A minibinder for D-alanine aminotransferase, change by change

The target is D-alanine aminotransferase, a bacterial enzyme that interconverts D-amino acids. The binder is a minibinder of 82 residues, built mainly from helices. Everything below about structure or binding is a computer model's prediction; none of it has been observed in an experiment.

Target sequence: MPTFYLNGDYVPREQALIPVEDRGFIFGDGIYEGVRAVEGQLYEWDLHAERMVRGLAGLRIKCGVAEVEELRGVCERLVRENGLEDAEAFLYLQVTRGAAPRTHYFPPASTKPTVFVSATRFVVPRAMRDNGCSAITHEDMRWSRCDWKTVNLLGSVLARESAQEVGAYEAILHRDGVVTEGAATNVLAVIDGVLRTHPLTPRILPGVTRIVVMSLVEELGIPCREIAFTLDELSRASEVFLCGSTTDVTPVVSIDGATVGSGAPGPVTTQLRTAFEARLYALASATR

Starting binder sequence: GKTKEELIEERAKEAKEAYEEFKEALKKGKPKDKKLAKKLEDAAEAYGVQAQNNPNVQEPLNQFYDDVRQLAKKYGYKLKLD

A model of the two together, with the target as the first chain:
């Protein structure tokens, strides 16, 4: 029986219920986070917490640094209570503005945010990492503040479902032919020998995994520019990869049925995957 | 073709078969070539990836992973799992 955290209580999944007037349900009026854990150790908690605080501040939800930091202990307890201390896990955190009668204005300041956290087993898809995945391209139908990790996710959901219908792992999104990011990942491509990714603007999420990958890019001396690329430039990329908290570094070997590079993971992608995994799994070794 | 539920059932069956084969090999002596261990690791991964987001199969999935870990621990074998 999975245990959830809801508004200060640890309850069975079946008892983790919210009122229908919760503004997350009515308006998508909330912020979420997804944190990887390796053998009970939360990966890059500080980066995730900082991003959560920025999103909450962007929505003007009264839940700040201290409240978000308290969720570290909640995550750690949920890993223990769900028997995930010797496994990899995914922690889902969500804060909404809370429940109040439906109005397009903010509710009274006394309205308490709704906070829930869950912890689930995460199984690493090593075969996909080793062999690469396929992707489709898809119009980016999301709103204008994708840098806030809101529960306003229908654009991503519809795009990712379209990918699944053709057996693809991800949908690579674009606005007027310019690639932004994946439905649930950031996208990087090697084009003319230079690694490129969309700059940090409101059009993309500032991914925690992307931050780590970019620091590795610098460490390894990989030529890189944070400059967007078109669908045409994507089609001639020698390597494409995705990154995210559950995607890690995943090569893309096919896009819309067309082969990327050799049709196998490329050398830049492989170098970055190896370095990233070394950092991720050093976390487990450090706690022994 | 197959529904998501049918794929999960197929992967669960394959994983159980790999588990039983590995278990029988361990009872007879620890296999040196690692072939059966790899087969079990691959089957467990295929099952987990297919099933992990389906709420109706979480208990059997978790039980399977716990069984594999317990088997490996009993015989002092290290497996690359979750």
């Amino acid at each position: 029986m999975p245990t959830f955290y809801l508004n200060g209580d640890y309850v069975p999944r079946e008892q983790a219920l919210i009122p229908v007037e919760d503004r997350g349900f009515i308006f998508g009026d909330g912020i979420y986070e997804g944190v990887r854990a390796v053998e009970g150790q939360l990966y890059e908690w500080d980066l995730h917490a900082e991003r959560m605080v920025r999103g909450l501040a962007g929505l003007r939800i009264k839940c700040g640094v201290a409240e978000v930091e308290e969720l570290r202990g909640v995550c750690e307890r949920l890993v223990r209570e769900n028997g995930l201390e010797d496994a990899e896990a995914f922690l889902y955190l969500q804060v909404t503005r809370g429940a109040a009668p439906r109005t397009h204005y903010f509710p009274p300041a006394s309205t308490k945010p709704t906070v829930f956290v869950s912890a689930t087993r995460f199984v690493v898809p090593r075969a996909m990492r080793d062999n690469g995945c396929s992707a489709i391209t898809h119009e980016d139908m999301r709103w204008s503040r994708c840098d806030w990790k809101t529960v306003n996710l229908l654009g991503s959901v519809l795009a990712r479902e379209s990918a699944q219908e053709v057996g693809a792992y991800e949908a690579i999104l674009h606005r007027d032919g310019v690639v932004t990011e994946g439905a649930a990942t950031n996208v990087l491509a090697v084009i003319d020998g230079v690694l490129r990714t969309h700059p940090l603007t409101p059009r993309i999420l500032p991914g925690v995994t992307r931050i780590v990958v970019m620091s590795l890019v610098e460490e390894l001396g990989i030529p890189c520019r944070e400059i967007a690329f078109t669908l045409d430039e994507l089609s001639r990329a020698s390597e494409v990869f995705l990154c995210g908290s559950t995607t890690d570094v995943t090569p893309v070997v096919s896009i819309d049925g067309a082969t990327v590079g050799s049709g196998a993971p490329g050398p830049v992608t492989t170098q970055l995957r190896t370095a990233f995994e070394a950092r991720l799994y050093a976390l487990a070794s450090a706690t022994r | 073709g197959k529904t998501k539920e049918e794929l999960i059932e197929e992967r669960a069956k394959e994983a159980k078969e790999a588990y039983e084969e590995f278990k029988e090999a361990l009872k007879k002596g620890k296999p040196k070539d690692k072939k059966l261990a790899k087969k079990l690791e691959d089957a467990a991964e295929a099952y987990g990836v297919q099933a992990q987001n389906n709420p109706n199969v979480q208990e059997p999935l978790n039980q399977f992973y716990d069984d594999v870990r317990q088997l490996a621990k009993k015989y002092g074998y290290k497996l690359k799992l979750d």

The site poses a mixed chemical problem. The target offers positive charge at Arg13, Arg121 and Arg126, greasy surface at Met1, Pro2, Phe4, Phe90 and Phe122, and strand and loop backbone that can form hydrogen bonds. A binder has to answer all three without burying a charge or a polar group that has no partner. In the starting model, binder Glu45 pairs with target Arg126, binder Asp66 and Asp82 pair with target Arg121, and binder Tyr65 packs on target Arg121 and Val123. The starting binder is the first incumbent, and each step below is compared with the incumbent of the moment.

The first step combines Asp42Glu + Glu59Asn + Leu81Pro. In the incumbent, Asp42 on helix 2 and Leu81 in the C-terminal loop each make only slight contact with target Arg126, and Glu59 on helix 3 just reaches target Met1. Is Asp42Glu + Glu59Asn + Leu81Pro expected to increase the affinity of the binder for the target?

Result: No; a decrease is expected, and the incumbent stays. The model no longer places the binder with confidence, so there are no new contacts to read. The old contacts are too slight to explain the drop, and the three changes cannot be told apart.

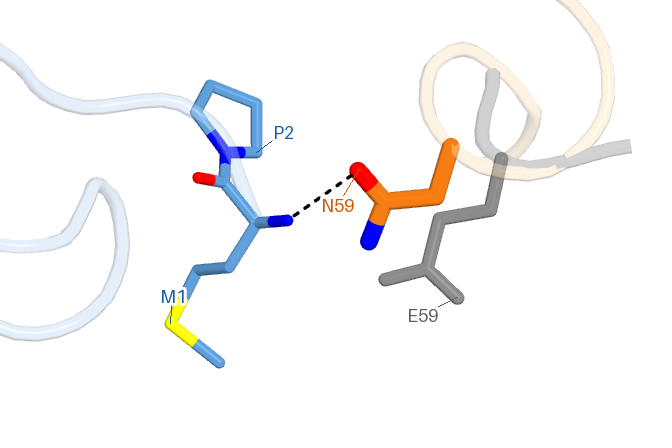
Close-up of Glu59Asn near target Met1 and Pro2, with the old side chain in gray, the new one in orange and the target's residues in blue. Dashes in these pictures mark polar contacts in a single prediction; the text goes by what most predictions agree on, which may be fewer bonds.

The next step is a single change, Pro55Phe. Pro55 sits in the loop before helix 3 and makes only marginal contact with target Arg13. Is Pro55Phe deleterious to binding of the target?

Result: No; it is predicted to be strongly advantageous, and the variant becomes the incumbent. Phe55 now packs on target Pro2, Phe4, Arg13, Ser118 and Thr120. Nearby, binder Asn56 gains a hydrogen bond to target Arg13, while binder Asp66 loses its salt bridge with target Arg121. The likely reason is that a large aromatic ring covers greasy surface that the small proline leaves open, which outweighs the lost charge pair.

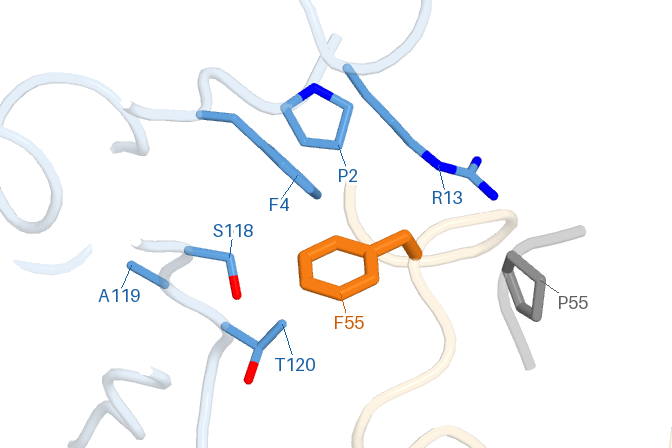
Close-up of Pro55Phe with target Pro2, Phe4, Arg13, Ser118, Ala119 and Thr120.

Now take Glu45Arg + Leu61Ala + Asp82Asn. Glu45 on helix 2 packs on target Pro125 and Arg126, forms a salt bridge with Arg126, and hydrogen-bonds to the backbone of Arg126 and Ala127. Leu61 on helix 3 packs on target Arg121. Asp82, the last residue, packs on target Ala87 and forms a salt bridge with Arg121. Give me a call on Glu45Arg + Leu61Ala + Asp82Asn: keep, cut, or indifferent?

Result: Cut; binding is predicted to worsen by a large margin, and the incumbent stays. No trustworthy placement of the variant emerges. A plausible reason is charge: Glu45Arg sets positive against positive at Arg126, and Asp82Asn gives up a negative partner for Arg121. The step does not show how much each change contributes.

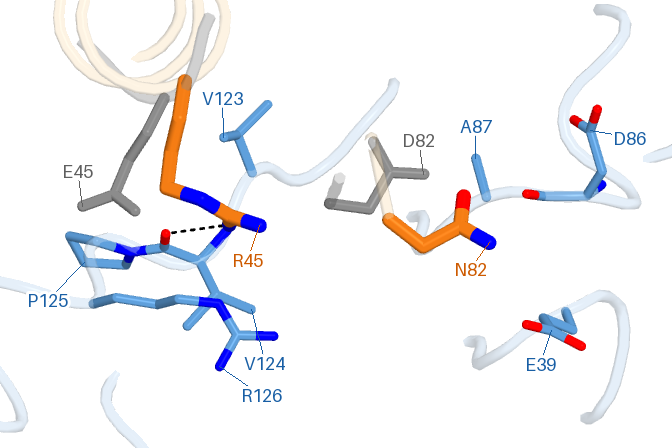
Close-up of Glu45Arg and Asp82Asn, drawn with target residues including Asp86, Ala87, Pro125 and Arg126.

The next step is Gln58Ser + Glu59Asp + Arg69Ile, all on helix 3. Gln58 packs on target Thr120 and hydrogen-bonds to the backbone of Arg121. Glu59 packs on target Met1 and Pro2 and hydrogen-bonds to the backbone of Met1. Arg69 lies close to target Arg121, which carries the same charge. Should Gln58Ser + Glu59Asp + Arg69Ile be avoided?

Result: Yes, binding is predicted to drop sharply, and the incumbent stays. Ser58 and Asp59 keep no steady contact with the target, and Ile69 only grazes Arg121. Binder Asp66 recovers its salt bridge with Arg121, yet the whole still loses. The new side chains at 58 and 59 are shorter, so they probably fall short of partners that Gln58 and Glu59 reach, though the step does not separate the three changes.

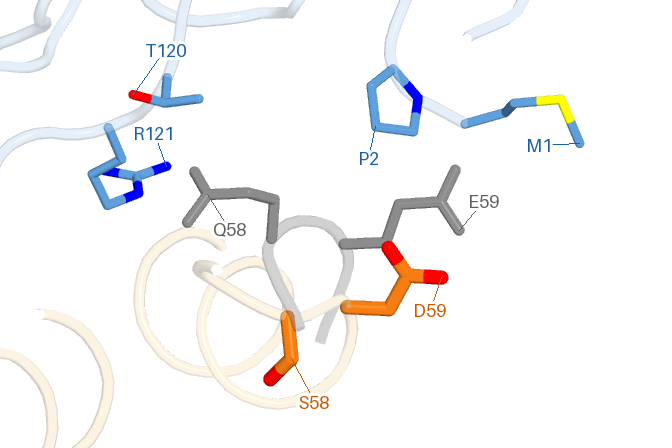
Close-up of Glu59Asp and Gln58Ser with target Met1, Pro2, Thr120 and Arg121.

Helix 3 is changed again with Gln58Arg + Asn62Asp + Arg69Lys. Gln58 and Arg69 stand as just described, and Asn62 hydrogen-bonds to target Arg121. Is Gln58Arg + Asn62Asp + Arg69Lys expected to increase the affinity of the binder for the target?

Result: No; a decrease is expected, and the incumbent stays. Asp62 forms a salt bridge with target Arg121, and Lys69 forms one with target Asp86. Arg58 still packs on Thr120 but loses the hydrogen bond to the backbone of Arg121. One possible reason is that Gln58Arg brings another positive charge towards Arg121, but the changes arrive together and that remains a guess. New salt bridges alone do not guarantee a better prediction.

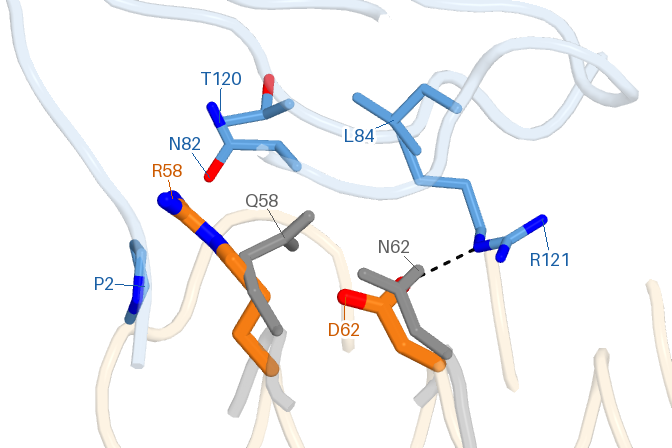
Close-up of Gln58Arg and Asn62Asp with target Pro2, Asn82, Leu84, Thr120 and Arg121.

The next step returns to the loop with Phe55Leu alone. Phe55 packs on target Pro2, Phe4, Arg13, Ser118 and Thr120. Is Phe55Leu deleterious to binding of the target?

Result: Yes, it is predicted to be severely deleterious, and the incumbent stays. Leu55 keeps only Phe4 and Arg13. Leucine is greasy too, so the likely difference is the size and flat aromatic face of the ring.

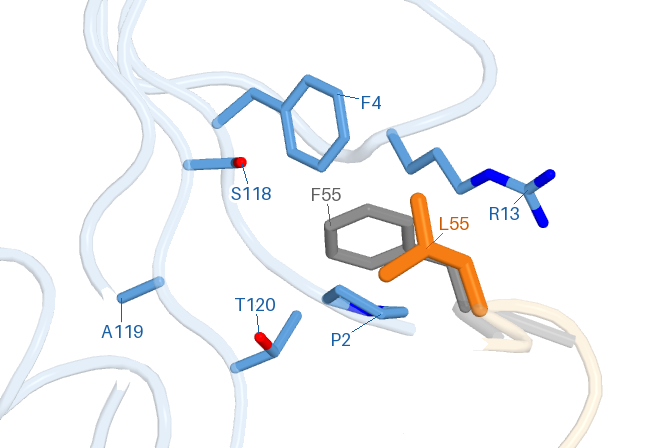
Close-up of Phe55Leu with target Pro2, Phe4, Arg13, Ser118, Ala119 and Thr120.

At the C-terminal end comes Leu81Phe, also alone. Leu81 makes no more than a passing contact with target Arg126. Give me a call on Leu81Phe: keep, cut, or indifferent?

Result: Indifferent; binding is predicted to be flat, and the incumbent stays. Phe81 finds no lasting contact. The salt bridges from binder Glu45 to Arg126 and from Asp82 to Arg121 also disappear from the model, and the contacts do not explain why this costs nothing. An aromatic ring probably helps only where there is surface for it to cover.

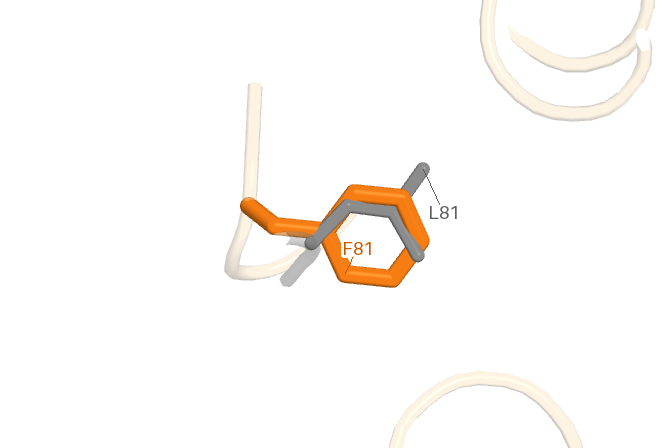
Close-up of Leu81Phe, where no target residue is close enough to be drawn.

Consider Phe55Pro + Asp66Ser + Leu81Ile. Phe55 has the broad packing already described, Asp66 on helix 3 lies near target Arg121 with little contact, and Leu81 is again marginal at Arg126. Should Phe55Pro + Asp66Ser + Leu81Ile be avoided?

Result: Yes, binding is predicted to drop by a large margin, and the incumbent stays. The model gives no reliable position for the variant. Loss of the aromatic ring at 55 is the likeliest reason, although Asp66Ser also removes a negative charge near Arg121 and may share the blame.

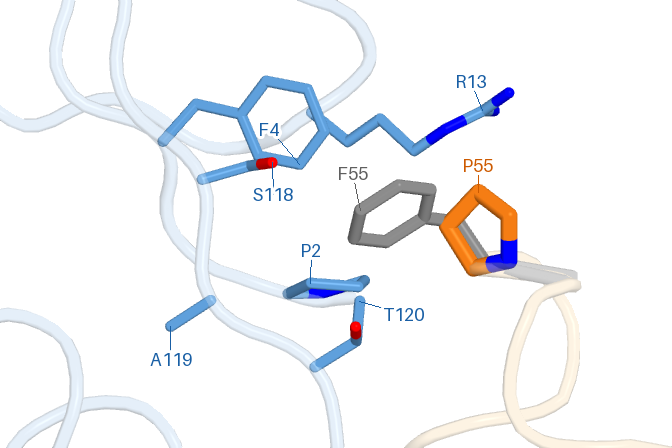
Close-up of Phe55Pro with target Pro2, Phe4, Arg13, Ser118, Ala119 and Thr120.

Back on helix 3, the step is Tyr65Phe + Arg69Lys. Tyr65 packs on target Arg121 and Val123, and Arg69 sits near the like charge of Arg121. Is Tyr65Phe + Arg69Lys expected to increase the affinity of the binder for the target?

Result: Yes, an increase is expected, and the variant becomes the incumbent. Phe65 keeps the same packing, and Lys69 gains a hydrogen bond to the backbone of target Asp86. Binder Asp82 loses its salt bridge with Arg121. Tyr65 shows no hydrogen bond through its hydroxyl, so giving up that polar group probably costs little; which of the two changes brings the gain is not resolved.

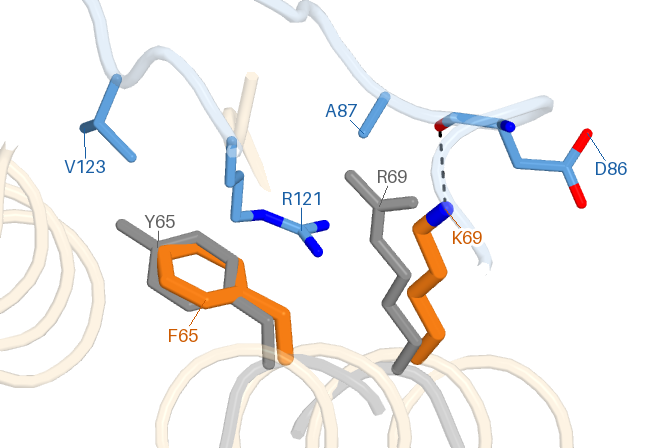
Close-up of Tyr65Phe and Arg69Lys with target Asp86, Ala87, Arg121 and Val123.

Next is Gln52Phe + Leu81Ile + Asp82Leu. Gln52, in the loop after helix 2, packs on target Phe122. Leu81 has no steady contact, and Asp82 only skims target Glu88, Phe122, Val124 and Arg126. Is Gln52Phe + Leu81Ile + Asp82Leu deleterious to binding of the target?

Result: No; it is predicted to be advantageous, and the variant becomes the incumbent. Phe52 packs on target Phe90, Thr120, Phe122 and Thr246. Ile81 touches Arg126 only lightly, and Leu82 has no steady contact. Elsewhere, Gln58 gains a hydrogen bond to Thr120 and Lys69 a salt bridge with Asp86. The new aromatic packing at 52 is the probable source of the gain, but the step does not prove it.

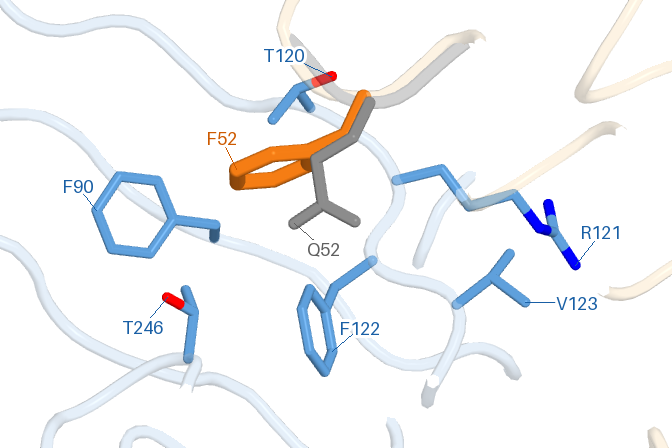
Close-up of Gln52Phe with target Phe90, Thr120, Arg121, Phe122, Val123 and Thr246.

Both loop aromatics are now replaced: Phe52Val + Phe55Leu. Phe52 has the contacts just listed, and Phe55 packs on target Pro2, Phe4, Arg13, Ser118, Ala119 and Thr120. Give me a call on Phe52Val + Phe55Leu: keep, cut, or indifferent?

Result: Cut; binding is predicted to worsen greatly, and the incumbent stays. Val52 barely reaches Phe122, while Leu55 still packs on Pro2, Phe4, Arg13 and Thr120. Smaller side chains without rings probably cover too little of this surface. Phe55Leu is harmful alone in an earlier incumbent, so the share owed to Phe52Val is unknown.

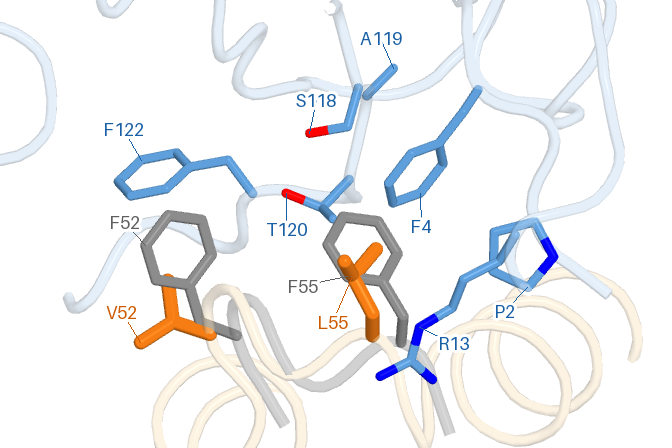
Close-up of Phe55Leu and Phe52Val with target Pro2, Phe4, Arg13, Ser118, Ala119, Thr120 and Phe122.

Position 55 is tried once more, with Phe55His alone. The old ring has the same broad packing as in the previous step. Should Phe55His be avoided?

Result: Not necessarily; it is predicted to be neutral, and the incumbent stays. His55 packs on target Phe4, Arg13 and Thr120, a smaller set. Histidine is also a flat aromatic ring, which may be why it holds its ground where leucine does not.

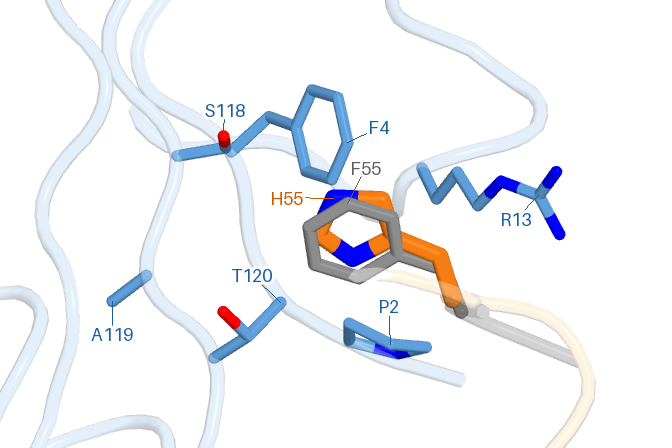
Close-up of Phe55His with target Pro2, Phe4, Arg13, Ser118, Ala119 and Thr120.

Between the two loop aromatics lies the site of Asn53Pro. Asn53 has only light contact with target Phe90 and Thr120. Is Asn53Pro expected to increase the affinity of the binder for the target?

Result: No; a large decrease is expected, and the incumbent stays. The variant has no dependable modelled placement. The small contacts lost do not account for the size of the drop; proline restricts the backbone, so it may disturb the loop that carries both rings.

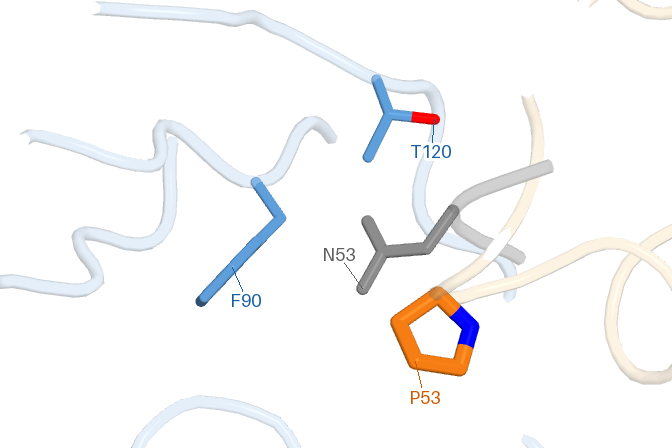
Close-up of Asn53Pro laid onto the earlier design's pose, with target Phe90 and Thr120.

The last step is Asp42Asn + Glu59Ile. Asp42 is marginal at target Arg126, while Glu59 packs on target Met1 and hydrogen-bonds to its backbone. Is Asp42Asn + Glu59Ile deleterious to binding of the target?

Result: Yes, it is predicted to be strongly deleterious, and the incumbent stays. Again the model cannot settle on a placement. Isoleucine's side chain cannot form the hydrogen bond that Glu59 makes, which is a likely reason, though Asp42Asn is not tested separately.

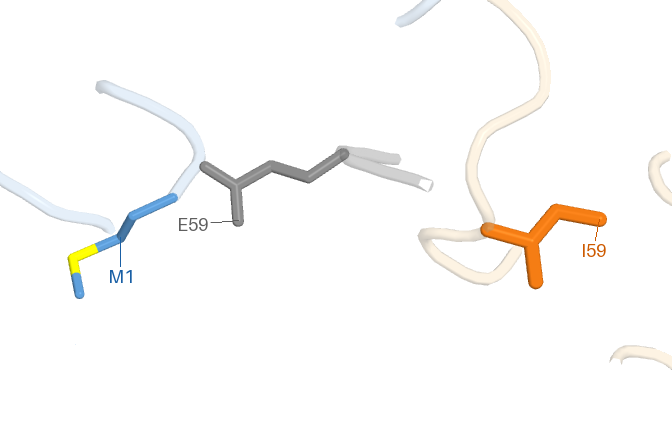
Close-up of Glu59Ile laid onto the earlier design's pose, with target Met1.

The overall best is therefore the incumbent set by Gln52Phe + Leu81Ile + Asp82Leu, which also carries Pro55Phe and Tyr65Phe + Arg69Lys. It is predicted to bind far better than the starting binder.

Final binder sequence: GKTKEELIEERAKEAKEAYEEFKEALKKGKPKDKKLAKKLEDAAEAYGVQAFNNFNVQEPLNQFFDDVKQLAKKYGYKLKIL

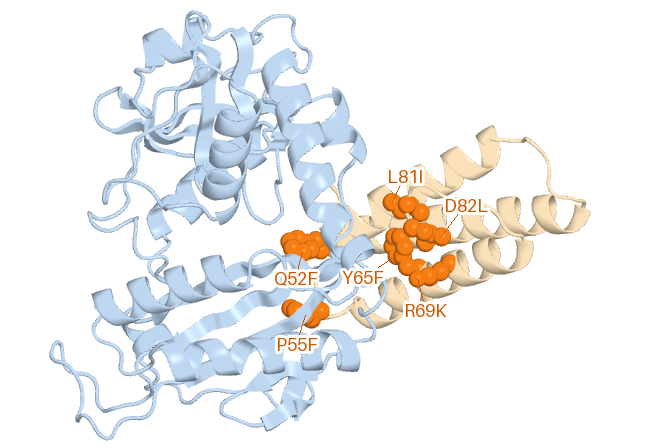
The whole final complex, with the target in pale blue, the binder in pale orange and the side chains that differ from the start as orange spheres.

What does this target want from a binder? The predictions favor, above all, a flat aromatic side chain at binder position 55, against target Pro2, Phe4, Arg13 and the strand from Ser118 to Thr120. Phenylalanine and histidine serve about equally there, while leucine alone fails badly. Phenylalanine at 52, over target Phe90 and Phe122, looks favorable too, with less certainty because it is never changed alone. Proline at 53, between them, is best avoided.

On the helices, the predictions favor keeping an acid at 45 for Arg126, glutamine at 58 for Thr120 and the backbone of Arg121, and glutamate at 59 for the backbone of Met1. Every replacement tried at these three positions falls in a losing step, but always with companions. Phenylalanine at 65 and lysine at 69, near Arg121 and Asp86, come out well as a pair. Asn62 and Leu61 both contact Arg121 and are reasonable to keep, though neither is tested alone. The end of the chain matters less: Leu81Phe is neutral, and the best design does without the acid at 82. In short, the predictions favor broad rings over the greasy patch, acids or neutral polar groups facing the arginines, and no added positive charge beside them.